Designing a nanobody against a threonyl-tRNA synthetase editing domain

How does a binder grip a surface that is both oily and charged? This site on a threonyl-tRNA synthetase editing domain-containing protein mixes nonpolar side chains on β-strands with acidic residues and a lysine. Burying nonpolar surface is usually favorable, while stripping water from a charge is costly unless a partner replaces it.

The target sequence: MKLLMFDTNEFWYKPFQKTLETAQTAVDEAAFADSLVIFVNVEEEDELQKDKSIRKAAENILWLAKKTGRTKVVLHSFAHLSESKSGIGFAEAALQGIRDRLAAKGLTVAITPFGYFLEFKIHVKGESLAKVWKSV

The starting nanobody: QVQLQESGGGLVQPGGSLRLSCTASESISKFYLMGWYRQISGKERELVARIEFPFDSTDYSDSVKGRFTITRDNTKNTVYLQMNSLKRGDTAVYYCNAAGFGPSRRIDIWGQGTQVTVSS

The predicted pose of the binder on its target:
């Protein structure tokens, strides 16, 4: 699983185009202040590692949340961080598992809509820890 | 430009209730924070209640905790302030605020205000 983690002043998204027939209807735009935004590539090998990859991903995100003092996290499925990607159903379940682990640690967590191309705006902070890559 | 219109103010007896509405001219989903402030005559504007989107985390001033409730309805582009157990000290002009993002900075949008008068 690959994580590209941003410490942001602003994140905004809007659903642009549906990409899955099973995607939820009536999804709306959202705006977030002072949040971590995590681009997550769930990979084929994560289907074999299951809870191990999910736990390690949550541990890395929690580490960055503590280092930055952020309490709000946005997870975004983004299958372009490597050449490997899982099935869509597993990717969605993996992000939900990460959310549940982070919420149990007291973080407030959102997941961007699955099955949509999103338009987004992101204002990443200038600090060295505002852009963190992790492979788990 | 987004506009905010408050309604629901008026005259009420002590112990009474009112519900204020703040309707935006566009989707409120583009804001990260909305709230109610009040200005008591002769005093500075003060926070009453706020709601942070999209999580709906709420924050209240100590003077209104347990009496006032802030909620939203995205389908109506509206935020509400339910005011229960009103006191004479709640007499003020109530203003709606929305916080969002401009091209290069955060922006605040204010309504024109609605008068709440608590009197017997």
């Amino acid at each position: 699983m690959k994580l590209l983690m941003f410490d942001t002043n602003e994140f905004w998204y809007k659903p642009f185009q549906k990409t899955l027939e099973t995607a939820q209807t009536a999804v709306d735009e959202a705006a977030f202040a002072d949040s971590l935004v995590i681009f997550v590539n769930v990979e084929e090998e994560d289907e074999l590692q299951k809870d191990k990859s999910i736990r390690k991903a949550a541990e890395n995100i929690l580490w960055l949340a503590k280092k930055t003092g952020r309490t709000k996290v946005v997870l975004h499925s983004f299958a372009h961080l490597s050449e490997s990607k899982s099935g869509i159903g597993f990717a969605e379940a993996a992000l939900q598992g990460i959310r549940d682990r982070l919420a149990a640690k007291g973080l407030t967590v959102a997941i961007t809509p699955f099955g949509y191309f999103l338009e987004f705006k992101i204002h990443v902070k200038g600090e060295s820890l505002a852009k963190v890559w992790k492979s788990v | 430009q987004v506009q905010l219109q408050e309604s629901g103010g008026g005259l009420v007896q002590p112990g009474g209730s009112l519900r204020l509405s703040c309707t935006a001219s566009e989707s409120i989903s583009k804001f990260y924070l909305m709230g109610w402030y009040r200005q008591i005559s002769g005093k500075e504007r003060e926070l009453v209640a706020r709601i942070e989107f999209p999580f709906d985390s709420t924050d209240y001033s100590d003077s209104v905790k347990g009496r006032f409730t802030i909620t939203r309805d995205n389908t109506k582009n509206t935020v509400y302030l339910q005011m229960n157990s009103l006191k004479r000290g709640d007499t003020a002009v109530y203003y709606c605020n929305a916080a969002g993002f401009g091209p290069s900075r955060r922006i605040d949008i204010w309504g024109q205000g609605t008068q709440v008068t608590v009197s017997s």

Every structure and binding effect here is a model's prediction, and none is an experimental finding. Numbering runs sequentially along each chain, without an antibody scheme. Each step mutates the binder and is compared with the reference, the best design so far.

1. What happens when CDR2's Phe55, lying against target Phe32, Lys72, Thr108, Val109 and Ala110, becomes Asn? Predicted affinity falls. Asn keeps only target Thr108, probably because a short polar amide cannot cover this largely nonpolar patch as a ring does.

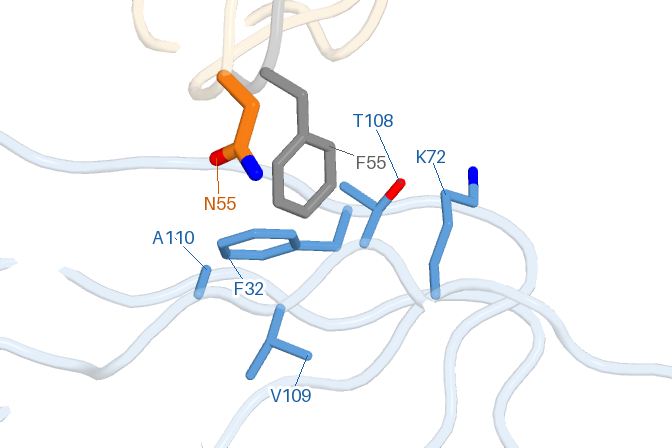
Phe55 to Asn beside target Phe32, Lys72, Thr108, Val109 and Ala110, with the old side chain gray, the new one orange and target residues blue. In every panel, a dashed line is a polar contact in that particular model; the text goes by what most predictions agree on, which may be fewer bonds.

2. Next door, Pro54 rests on target Phe32, so what does Pro54 to Gly do? It is predicted to stabilize the complex, and this design becomes the reference. Gly only grazes the target, but binder Phe55 now also reaches target Val74. Removing proline's rigid ring may let the loop seat its neighbor more deeply.

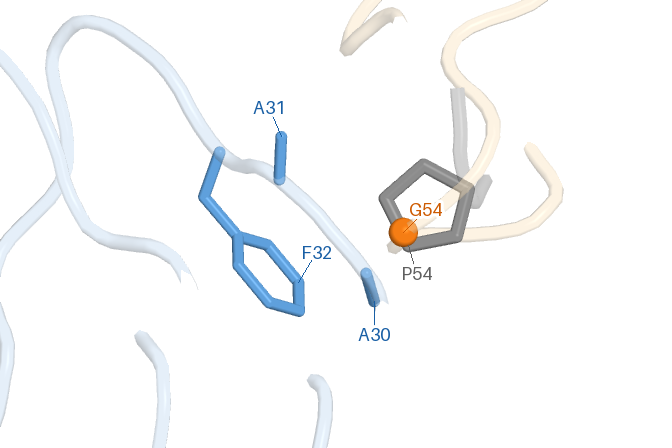
Pro54 to Gly near target Ala30, Ala31 and Phe32.

3. How do Phe31 to Val, Tyr32 to Lys, Gly54 to Val and Ser57 to Trp fare together? Tyr32 covers target Ala31, Phe32 and Ala33, while the others make only glancing contact. The result is a large predicted loss. The binder sits differently, with Trp57 on the patch Phe55 occupies in the reference, Val54 against target Ala30 and Lys32 paired with target Asp28. These new contacts apparently fail to make up for the old arrangement, though no single mutation can be blamed.

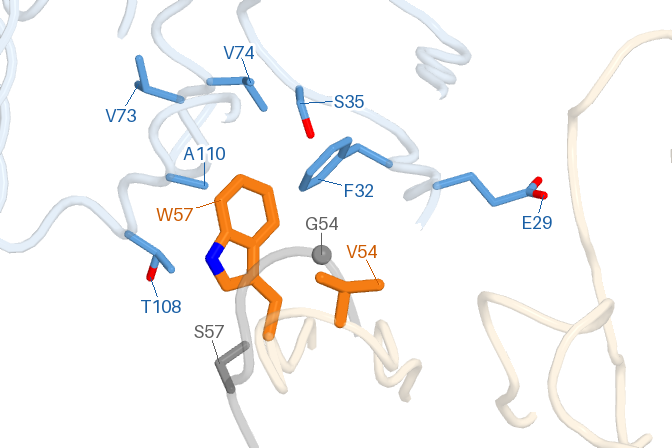
Ser57 to Trp and Gly54 to Val, with target residues including Phe32, Val74 and Thr108.

4. What about Phe55 to Ile, where the ring now spans target Phe32, Lys72 to Val74 and Thr108 to Ala110? Predicted affinity falls sharply. Ile retains only target Phe32, Lys72 and Thr108, and binder Glu52 and Phe101 also lose some packing. Being nonpolar seems insufficient: a branched side chain lacks the ring's reach and flat face.

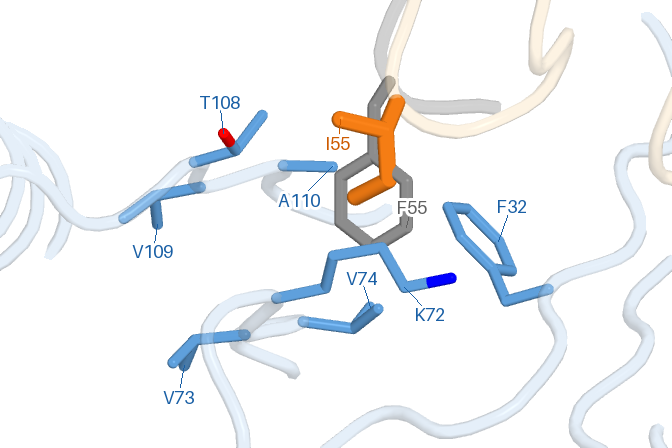
Phe55 to Ile among target Phe32, Lys72, Val74, Thr108 and Ala110.

5. What follows from Ser29 to Gly, Phe55 to Leu, Ser57 to Arg and Phe101 to Val? Ser29 hydrogen-bonds to target Asp28, Phe55 fills its patch, Ser57 brushes target Thr108, and CDR3's Phe101 covers target Glu10 and Ala31 to Ala33. The set is predicted to destabilize the complex greatly. Leu55 covers less, Val101 shifts toward target Trp12, and binder Arg106 loses its polar links. New hydrogen bonds, including Arg57 to target Thr108, probably cannot repay so much disruption.

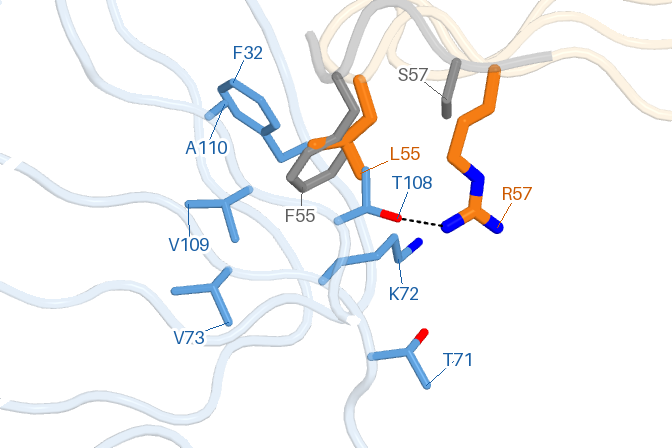
Phe55 to Leu and Ser57 to Arg, with target Phe32, Lys72 and Thr108 among the residues drawn.

6. Suppose we combine Tyr32 to Leu, Gly54 to Leu, Phe55 to Tyr and Phe101 to Met, all at positions that meet target Phe32, Gly54 only faintly? Predicted binding is greatly reduced. The variant cannot be placed reliably on the target, so contacts offer no explanation, and Tyr55 cannot be judged separately.

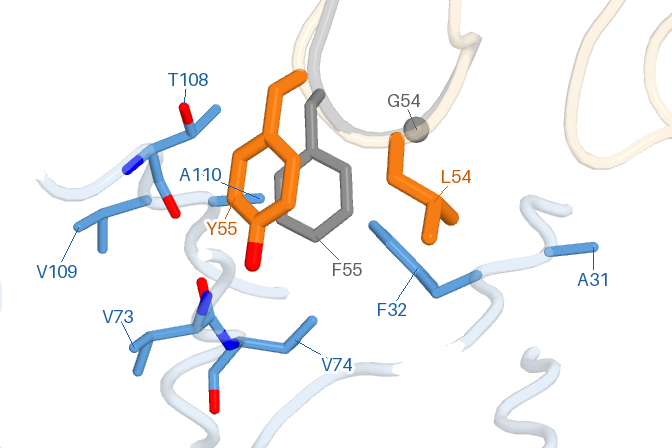
Phe55 to Tyr and Gly54 to Leu, laid onto the earlier design's pose near target Ala31, Phe32 and Val74.

7. Does Asp56 to Asn matter, at a CDR2 position with no lasting hold on the target? Predicted binding is essentially unchanged, and the reference stays. Asn also stays clear, so the lost charge presumably had little to do across the interface.

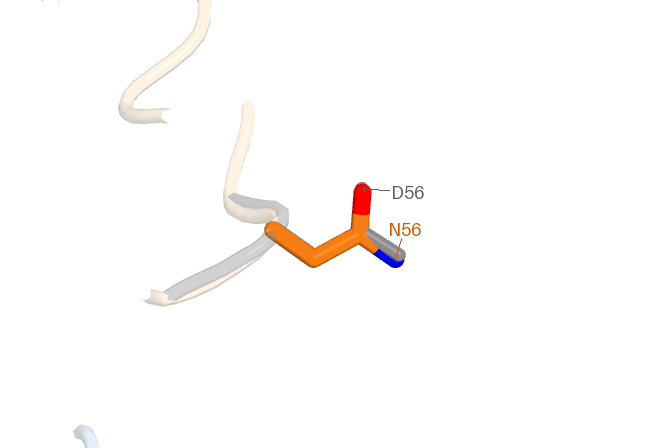
Asp56 to Asn, with no target residue close enough to draw.

8. Gly54 skims target Ala30, Ala31, Phe32 and Ala110; what does a methyl group do, in Gly54 to Ala? It brings a predicted loss. Ala presses against target Phe32, as proline did, and both fare worse than glycine. The loop may need the clearance, or a backbone shape that glycine adopts more easily.

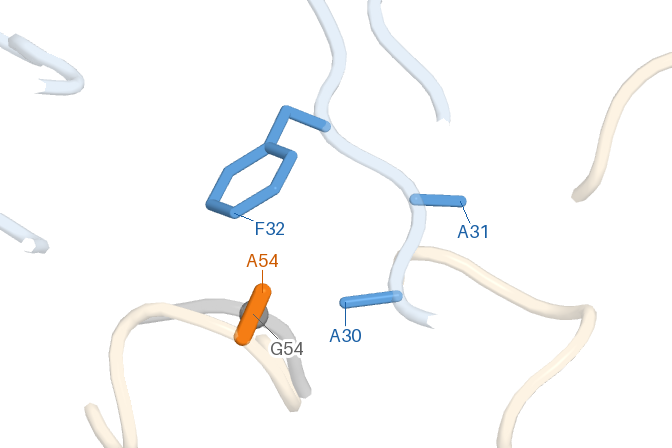
Gly54 to Ala near target Ala30, Ala31 and Phe32.

9. In CDR1, Lys30 lightly touches target Glu29 and Ala31, so how does Lys30 to Arg compare? Predicted affinity holds about level, and Lys stays for now. Arg makes the same faint contacts, consistent with trading one flexible positive side chain for another.

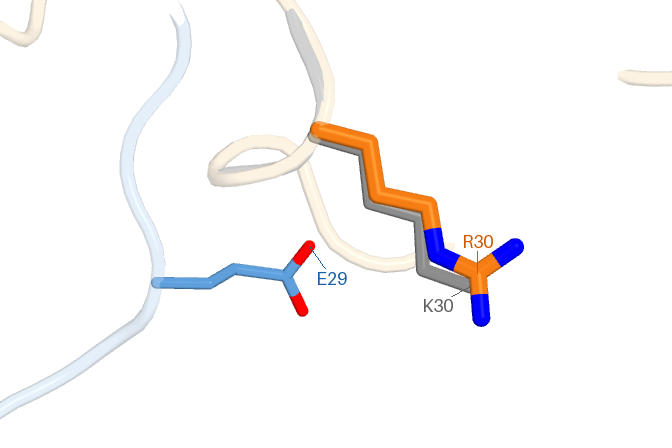
Lys30 to Arg beside target Glu29.

10. What comes of Leu33 to Tyr, Phe101 to Leu, Arg106 to Ser and Asp108 to Lys? Leu33 and Asp108 stand apart from the target, Phe101 covers target Glu10 and Ala31 to Ala33, and Arg106 bonds to target Asp34 and the Asn9 backbone. Predicted affinity drops steeply. Leu101 moves toward target Trp12, and Ser106 hydrogen-bonds to target Glu10 instead. Losing both CDR3 holds is a plausible cause, though the mutations are not separated.

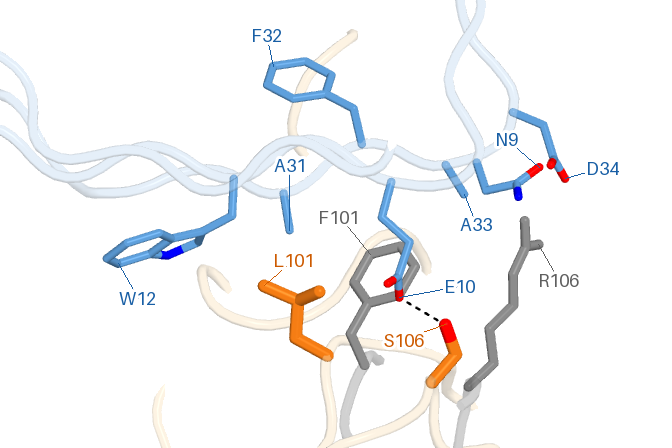
Phe101 to Leu and Arg106 to Ser, with target Asn9, Glu10, Trp12, Phe32 and Asp34.

11. And Ser29 to Ala, Phe31 to Leu, Phe55 to His and Arg106 to Lys? The old residues respectively bond to target Asp28, brush target Ala31, fill the nonpolar patch, and link target Asn9 and Asp34. This is a large predicted loss. His55 keeps much of the patch and bonds to the target's Val73 backbone, and Lys106 keeps the salt bridge, but the hydrogen bonds to target Asp28 and Asn9 vanish. Those losses and the burial of a more polar ring may add up.

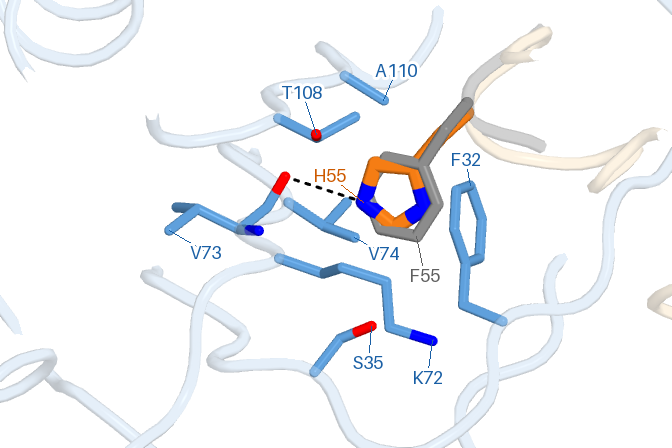
Phe55 to His among target Phe32, Lys72, Val73, Val74 and Thr108.

12. What does Ser104 to Arg do, at a CDR3 position that makes no regular contact? Predicted binding stays much the same, so Ser is kept. Arg finds no partner either; a positive charge probably needs to be well placed to benefit from the target's acids.

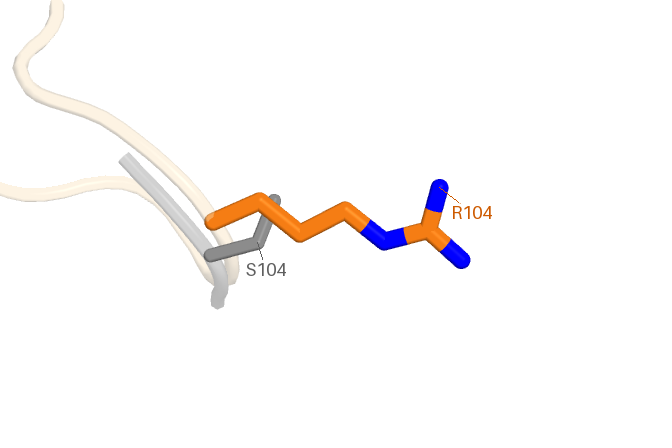
Ser104 to Arg, with no target residue near enough to show.

13. How about Lys30 to Arg, Leu33 to Ala, Phe53 to Ile and Asp108 to Asn, where only Lys30 even brushes the target, at Glu29 and Ala31? Predicted binding is improved, and all four enter the new reference. Arg30 forms a salt bridge with target Glu29, while binder Phe55 gains target Ser35 and gives up Val109. The other mutated residues remain out of contact. Since Arg30 alone made no difference in step 9, they may help by reshaping the loops, but credit cannot be assigned.

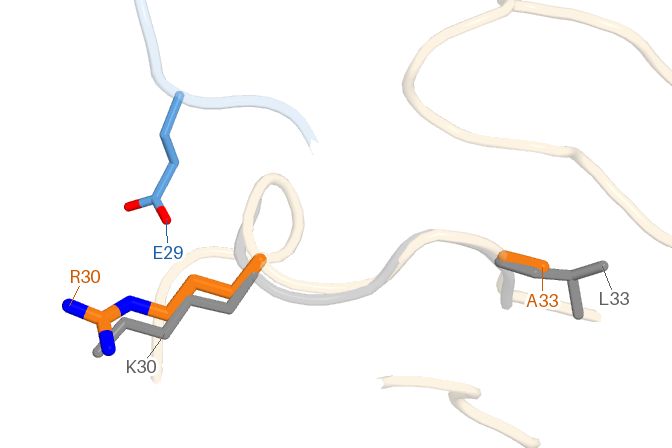
Lys30 to Arg and Leu33 to Ala, with target Glu29.

14. What is the effect of Arg106 to Asn alone, given Arg's salt bridge to target Asp34 and hydrogen bond to the Asn9 backbone? The mutation is predicted to destabilize the complex. Asn makes neither link, most likely because it lacks both the length and the charge.

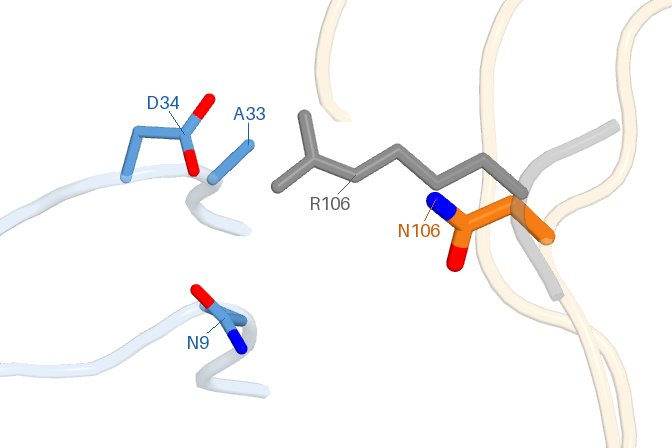
Arg106 to Asn near target Asn9, Ala33 and Asp34.

15. And Phe101 to Leu by itself, where the ring lies across target Glu10, Ala31, Phe32 and Ala33? Predicted binding is reduced. Leu holds target Glu10 and Ala31 but lets go of Phe32 and Ala33, suggesting that this stretch needs a broader nonpolar face.

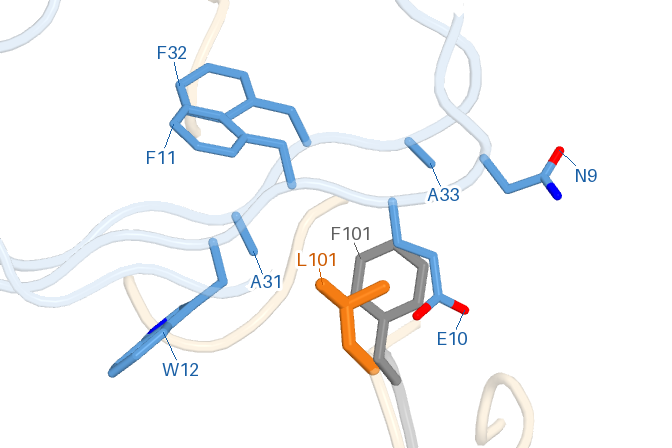
Phe101 to Leu beside target Glu10, Ala31, Phe32 and Ala33.

16. Where do Ser27 to Asp, Arg30 to Leu, Phe101 to Tyr and Arg106 to Tyr lead? Ser27 grazes target Asp28, Arg30 pairs with target Glu29, and Phe101 and Arg106 hold the contacts just described. Predicted affinity falls a long way. Asp27 puts a negative charge beside target Asp28, binder Ser29 loses its hydrogen bond, both mutated arginines' salt bridges disappear, and Tyr101 keeps only target Glu10. Repulsion and lost pairing probably both contribute.

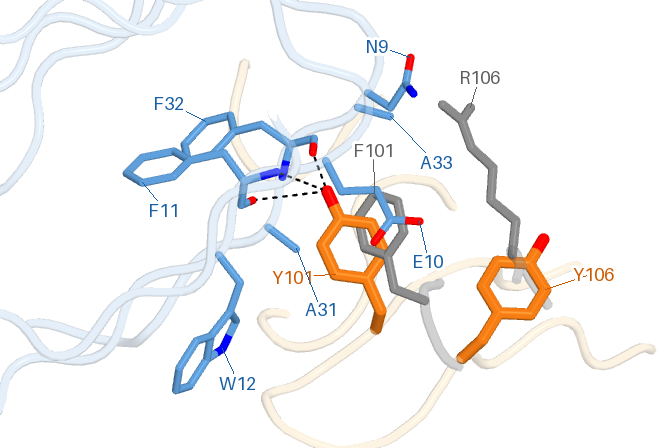
Phe101 to Tyr and Arg106 to Tyr, with target Asn9, Glu10, Trp12 and Phe32.

17. With Arg30 now nestled against target Glu29 and paired with its charge, what does Arg30 to Lys do? There is no appreciable predicted change, and Arg stays. Lys forms the salt bridge too, so either positive residue seems to serve, and the predicted gain of step 13 probably owes more to its other mutations.

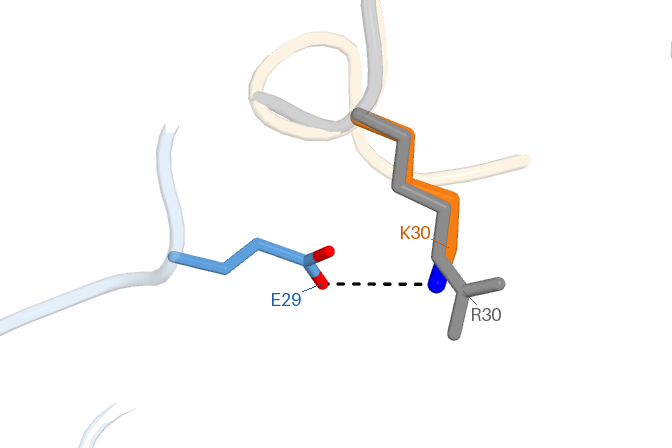
Arg30 to Lys beside target Glu29.

18. What happens with Ser27 to Thr, Ser29 to Tyr, Arg30 to Tyr and Gly54 to Asn? The CDR1 residues sit along target Asp28 and Glu29, and Gly54 skims the strand just beyond. The combination is predicted to destabilize the complex severely. Thr27 and Tyr29 lose touch, Tyr30 meets target Trp12, and Asn54 contacts target Ala30 and Phe32 while bonding to the Ala31 backbone. Abandoning the acidic loop and crowding position 54 may each play a part.

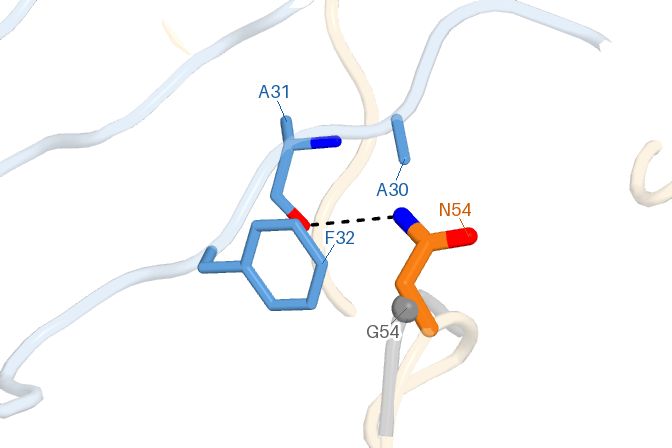
Gly54 to Asn near target Ala30, Ala31 and Phe32.

The best design overall is the reference from step 13, carrying Lys30 to Arg, Leu33 to Ala, Phe53 to Ile, Pro54 to Gly and Asp108 to Asn. Its interface is modelled with confidence, and it represents a large predicted gain over the start.

Its sequence: QVQLQESGGGLVQPGGSLRLSCTASESISRFYAMGWYRQISGKERELVARIEIGFDSTDYSDSVKGRFTITRDNTKNTVYLQMNSLKRGDTAVYYCNAAGFGPSRRINIWGQGTQVTVSS

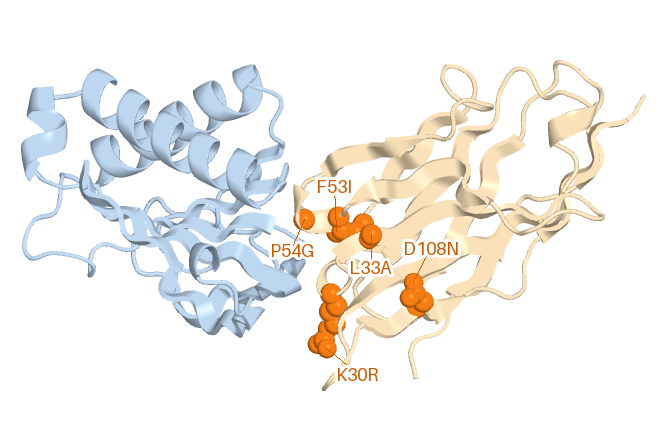
The whole final complex, with the target pale blue, the binder pale orange and side chains that differ from the start as orange spheres.

So what does this target want? The predictions favor phenylalanines at binder positions 55 and 101, both touching target Phe32. Phe55 extends toward target Val74 and Ala110, and Phe101 toward target Glu10 and Ala33. They also favor glycine at 54, and a long, positive Arg106 reaching target Asp34 and the Asn9 backbone.

Around that core, the favored design keeps Ser29 bonded to target Asp28, Arg or Lys at 30 facing target Glu29, Tyr32 over target Ala31 to Ala33, and Glu52 paired with target Lys72, although the need for these contacts is never tested in isolation. Positions 56 and 104 tolerate the mutations tried. The predictions argue against smaller replacements for either phenylalanine, a side chain at 54, a short neutral residue at 106 and, more tentatively, a negative charge beside the target's acidic loop.